The target is a DUF2442 domain-containing protein from Hoeflea.

Target sequence: MTDSFPLVDVISARPREGQVLSLTFSTGEIGEISLAKMIETGGPMVEPLRDPAVFAQVFVELGAPAWPHGFDLDAIALYIDMRDRGLLRKPAA

Starting minibinder sequence: SRPYRERLRRIKERLARYDPESADFDEDYSLMRKAISILIQEEGGGDPELLDARRRLTFYRLSGEYMPDEEIEEIIEILMVKMERFLRQ

Folding the sequences together gives this model.
Amino acid sequence: MTDSFPLVDVISARPREGQVLSLTFSTGEIGEISLAKMIETGGPMVEPLRDPAVFAQVFVELGAPAWPHGFDLDAIALYIDMRDRGLLRKPAA
Amino acid sequence: SRPYRERLRRIKERLARYDPESADFDEDYSLMRKAISILIQEEGGGDPELLDARRRLTFYRLSGEYMPDEEIEEIIEILMVKMERFLRQ
Repeated sequence: MTDSFPLVDVISARPREGQVLSLTFSTGEIGEISLAKMIETGGPMVEPLRDPAVFAQVFVELGAPAWPHGFDLDAIALYIDMRDRGLLRKPAA
Repeated sequence: SRPYRERLRRIKERLARYDPESADFDEDYSLMRKAISILIQEEGGGDPELLDARRRLTFYRLSGEYMPDEEIEEIIEILMVKMERFLRQ
């Protein structure tokens, strides 16, 4: 019942067109994910991300993608979601 | 020696004003996650209450459900005690 989730951090987060983040995880895995659905249906903390200029201000803080107004993503949940959807790849060694 | 002290003080102040009738879950979620992350990093990993709180937040984020108000209040109580202890140092 202890830690059933992988211990991962986001190392880098880069904004792309269409509300997409390009992510690198501490596992060495990389991938892209669209946040469009989340932004479409999210509440007041997510609403500012509808502005492309605000979306582009993403940075990494405490191992997670974050924005200056205080919203952030759960790096472990993000990793699990991307892994389960087949959005992750590992660059050649 | 504590680069996150001022950040944690601000988080503590905002979580102290938690009101389930006017709460924004995304805001509260982010504040709780940040506090947990700072505390784990600055006081060393292994505090079972912090690890459990982190797991519970991730579970609700993965399920897509909002965490019940009572569970949010429980986590905030745990965090308030630990943040106060950290800031006293």

Every structure and binding outcome described here comes from computational prediction, not measurement.

## Design 1

Problem: What happens when the starting binder receives R7Y in helix 1 and R33S in helix 2?

Solution: It is predicted to bind far worse, so the starting sequence remains the working design. The substitutions remove two salt bridges, from R7 to target E61 and from R33 to target D74. The variant cannot be placed reliably, and each substitution's share of the damage is unknown.

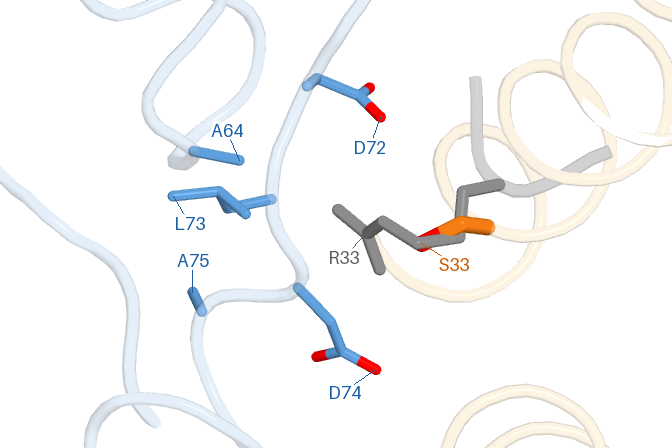
Binder R33S near target D72, L73 and D74, with the old side chain gray, the new one orange and target residues blue. Each close-up shows one of several predicted models, with close polar atoms joined by dashes; the text counts only contacts that most of the models share.

## Design 2

Problem: D26E lengthens an acidic side chain in binder helix 2. What follows?

Solution: The modelled interaction gets weaker, and D26 stays. Aspartate rests against target M45, V46 and F71, whereas glutamate keeps only M45. The longer chain probably fits this hydrophobic patch less well, and a new contact between binder F59 and target F5 does not compensate.

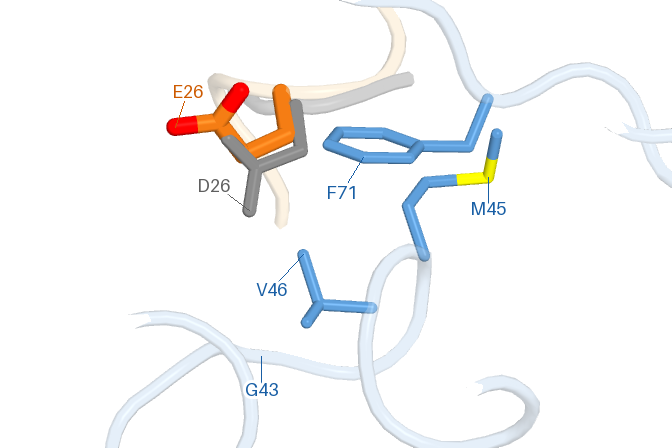
Binder D26E beside target M45, V46 and F71.

## Design 3

Problem: How does S37A, which removes a hydroxyl from binder helix 2, fare?

Solution: It is predicted to be beneficial and enters the working design. Both side chains touch target L62, but nonpolar alanine may suit that leucine better. Nearby, binder R33 gains hydrogen bonds to the backbone of target E61 and L62, although some contacts elsewhere disappear.

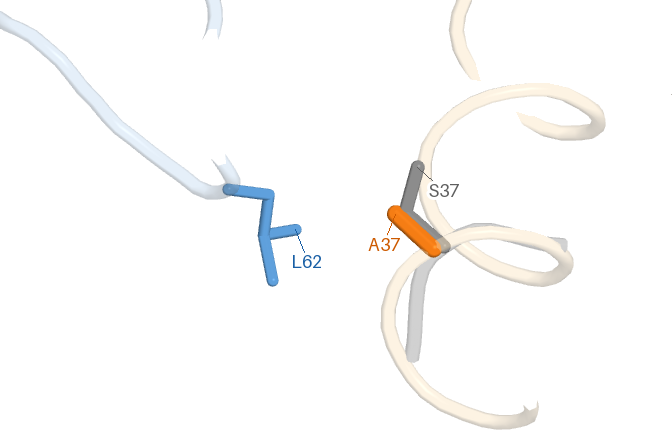
Binder S37A beside target L62.

## Design 4

Problem: What do I40F and Q41R, both in binder helix 2, do together?

Solution: The design is predicted to bind better, and both are kept. Q41 only grazes target L62, while R41 lies against it and forms a salt bridge with target D9. Position 40 has no consistent contact before or after. The bridge is a plausible explanation, but this design does not isolate it.

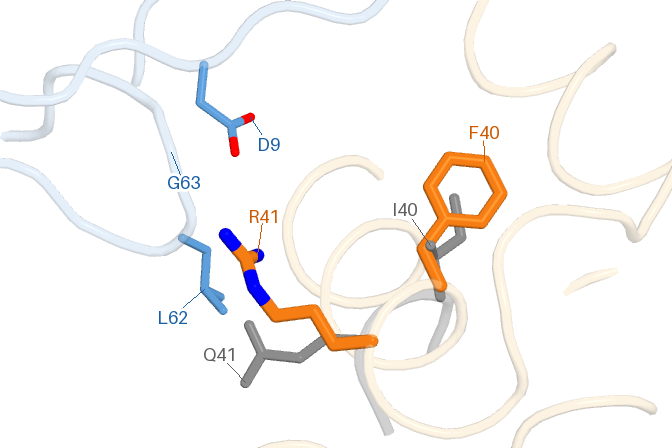
Binder Q41R and I40F with target D9, L62 and G63.

## Design 5

Problem: What is the effect of Y29R in binder helix 2 with R54E in helix 3?

Solution: The pair is predicted to be deleterious and is dropped. R29 loses the tyrosine's contacts with target D72 and D74, including a hydrogen bond. E54 still touches target I76, but puts a negative charge beside target D74, where R54 makes a salt bridge. Either change could contribute.

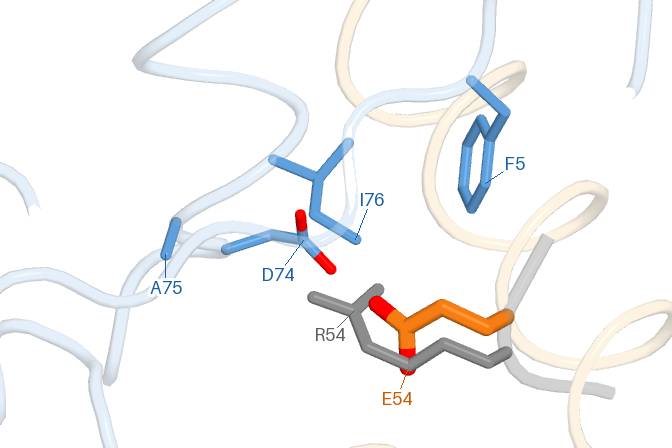
Binder R54E among target F5, D74 and I76.

## Design 6

Problem: The binder receives G45P in a loop and R61S in helix 3. How does it respond?

Solution: The modelled interaction gets stronger, and both join the working design. Unlike glycine, P45 contacts target L7, and it may also stiffen the loop. S61 stays against target D74 but lacks the arginine's hydrogen bond to the target D72 backbone, which binder S30 and R33 now engage. Neither substitution can be credited alone.

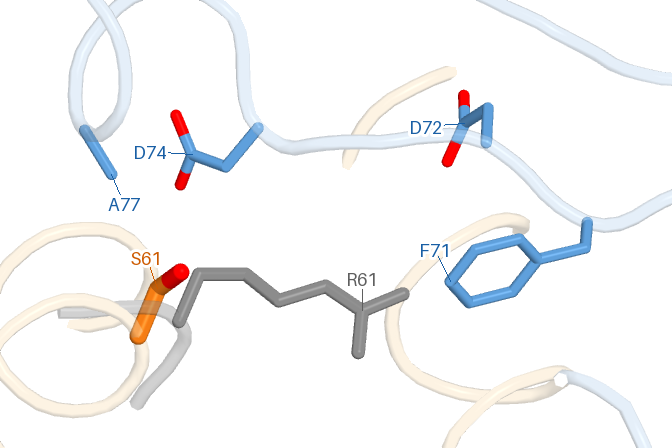
Binder R61S near target D72, D74 and A77.

## Design 7

Problem: What does R7F, an aromatic substitution in binder helix 1, do?

Solution: It is predicted to be neutral and is not kept. The salt bridge with target E61 gives way to ring contacts with target E61 and L62, which may offset its loss.

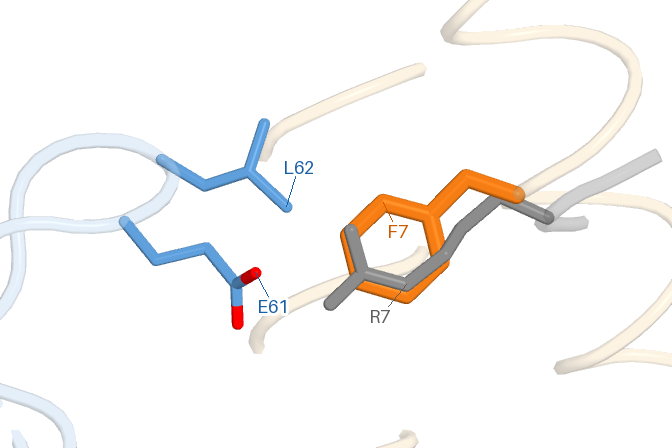
Binder R7F beside target E61 and L62.

## Design 8

Problem: How do E43R in binder helix 2 and Y66E in a loop affect the design?

Solution: Predicted binding stays about the same, and neither is adopted. Neither position consistently touches the target before or after, which probably explains why these charge changes matter little.

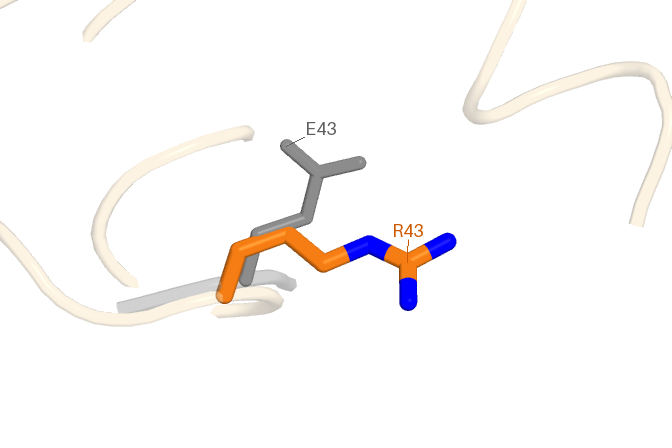
Binder E43R, with no target residue near enough to draw.

## Design 9

Problem: R54E and R55E reverse adjacent charges in binder helix 3. What results?

Solution: The modelled interaction gets much weaker, so both arginines stay. They lie against target F5, and R54 also touches target I76 and forms a salt bridge with D74. The variant has no dependable placement, but repulsion from this acidic surface is a reasonable inference.

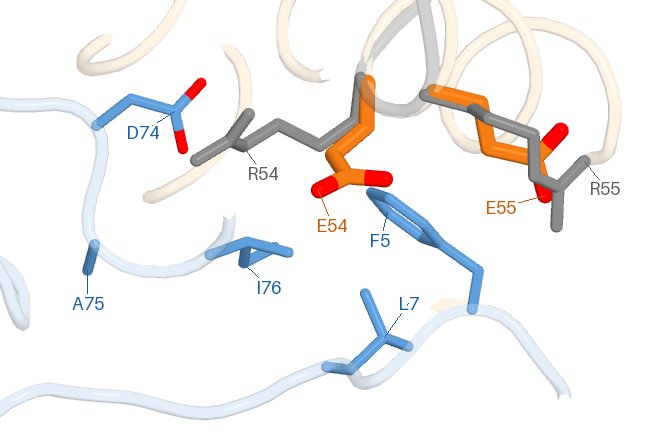
Binder R54E and R55E with target F5, L7, D74 and I76.

## Design 10

Problem: What happens when S22R adds a positive charge to a binder loop?

Solution: The predicted effect is neutral, and S22 remains. Neither side chain holds a target contact, so the added charge apparently finds no partner.

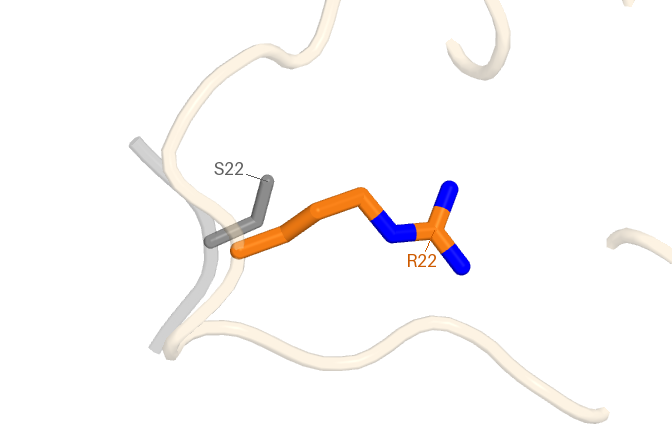
Binder S22R, with no target residue in drawing range.

## Design 11

Problem: How does the binder fare with E13A in helix 1 and P48E in helix 3?

Solution: It is predicted to bind about as well as the working design, which stands. Both positions lack lasting target contacts in either version, consistent with their tolerance of these substitutions.

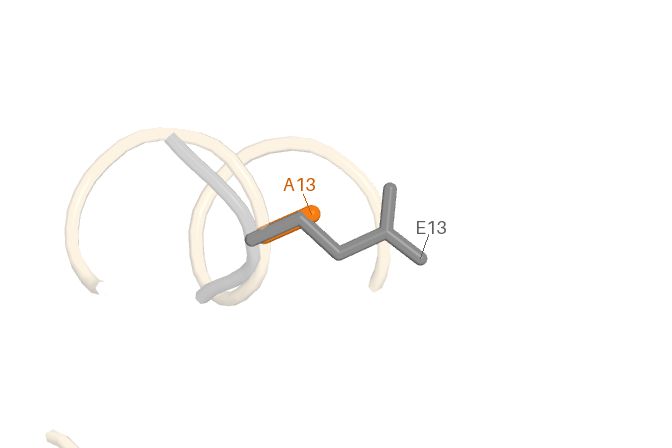
Binder E13A, with no target residue close enough to show.

## Design 12

Problem: What comes of pairing F25Y in a binder loop with Y60R in helix 3?

Solution: The modelled interaction is essentially unchanged in strength, and the pair is set aside. Neither position steadily engages the target before or after. Binder S61 gains a hydrogen bond to target D74, perhaps balancing contacts lost by binder D24 and S30.

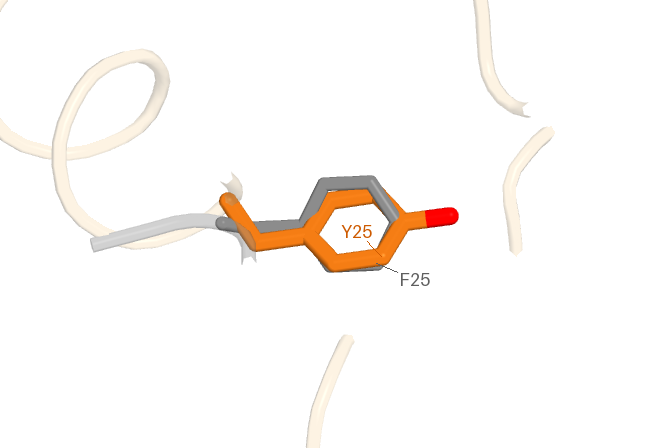
Binder F25Y, with no target residue near enough to appear.

## Design 13

Problem: R41W puts a bulky aromatic group in binder helix 2. What is the outcome?

Solution: The substitution is predicted to be deleterious, so R41 stays. Tryptophan keeps neither the salt bridge with target D9 nor the contact with target L62. The site seems to favor a flexible chain with a positive tip over hydrophobic bulk.

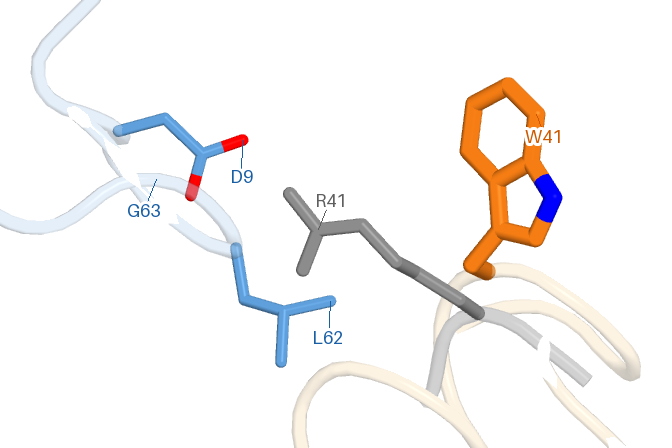
Binder R41W with target D9, L62 and G63.

## Design 14

Problem: What if R41W in binder helix 2 comes with R54N in helix 3?

Solution: This design is predicted to bind far worse than the working design and is discarded. It removes the arginines that pair with target D9 and D74, and no trustworthy arrangement emerges. The drop exceeds that of R41W alone, suggesting that R54 matters in its own right.

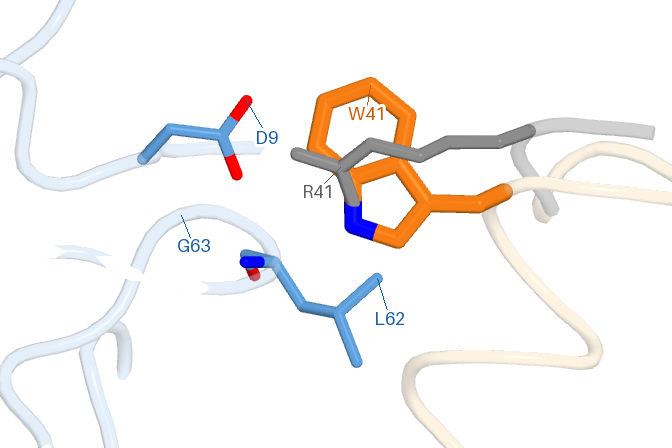
Binder R41W near target D9, L62 and G63.

## Design 15

Problem: How do E27D in binder helix 2 and the reversion S61R in helix 3 play out?

Solution: The modelled interaction gets weaker, and neither is carried forward. The shorter D27 only brushes target M45, against which E27 rests. R61 touches target D74 as serine does, but binder S30 and R33 lose their hydrogen bonds to the target D72 backbone. This mirrors design 6, so serine may leave room for those bonds, though its effect is not isolated.

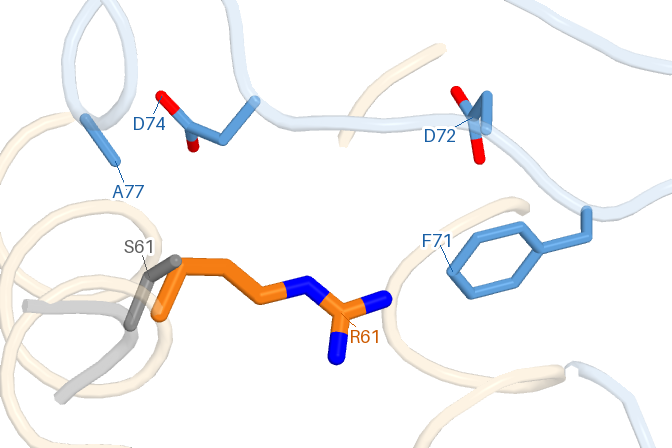
Binder S61R near target D72, D74 and A77.

## Design 16

Problem: What does R7F in binder helix 1 do when combined with L57E in helix 3?

Solution: The pair is predicted to be strongly deleterious and is rejected. Because R7F alone is neutral, L57E is the likely cause. L57 lightly touches target D74, so glutamate could bring like charges together, but the modelled complex is too uncertain to confirm this.

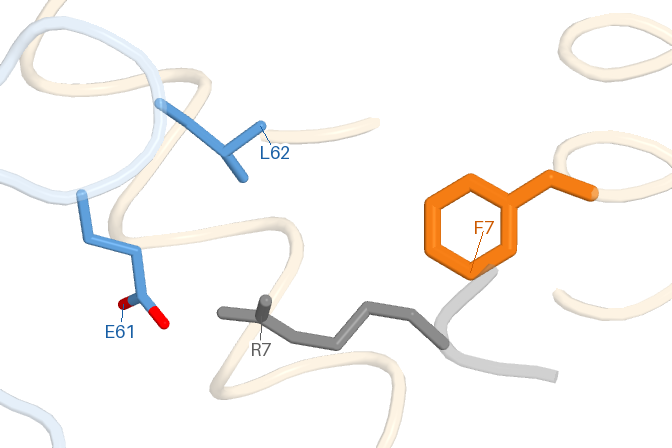
Binder R7F with target E61 and L62.

## What the target wants

The best design overall is design 6, which carries S37A, I40F, Q41R, G45P and R61S. It is predicted to bind far better than the start, with a confidently modelled interface.

Final sequence: SRPYRERLRRIKERLARYDPESADFDEDYSLMRKAIAILFREEGPGDPELLDARRRLTFYSLSGEYMPDEEIEEIIEILMVKMERFLRQ

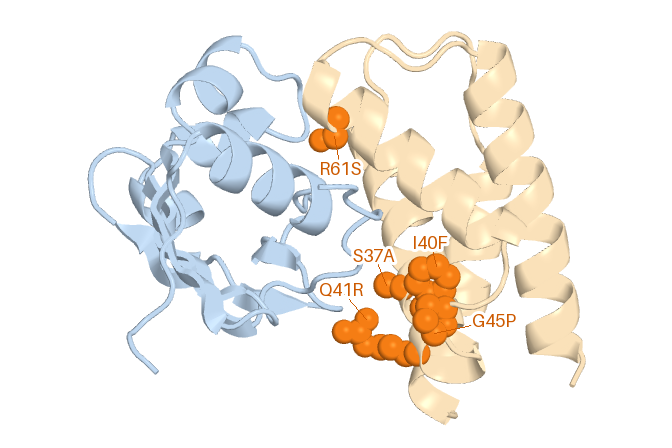
The final complex, with the target pale blue, the binder pale orange and side chains that differ from the start as orange spheres.

The predictions favor long, positive side chains facing the target's acidic residues. The evidence is clearest for binder R41 at target D9 and binder R54 at target D74. Binder R33 and K34 also form salt bridges, with target D72 and E61 respectively, while binder position 7 accepts arginine or phenylalanine. The small hydroxyl side chains of binder S30 and T58 supply hydrogen bonds to target D72 and D74.

Close packing completes the modelled interface. Binder Y4 and I38 meet target L62, binder D26 and E27 cover target M45, and binder P45 and L51 touch target L7. Helix 3 lies along target F5, I76, A77 and I80. The predictions prefer aspartate to glutamate at binder position 26 and alanine to serine at 37, while support for F40, P45 and S61 comes only from paired substitutions.

They disfavor tryptophan at binder position 41, loss of arginine at 54, and combinations that place acidic side chains near target D74, at binder position 54 or 57. Changes confined to positions without target contacts bring no predicted gain.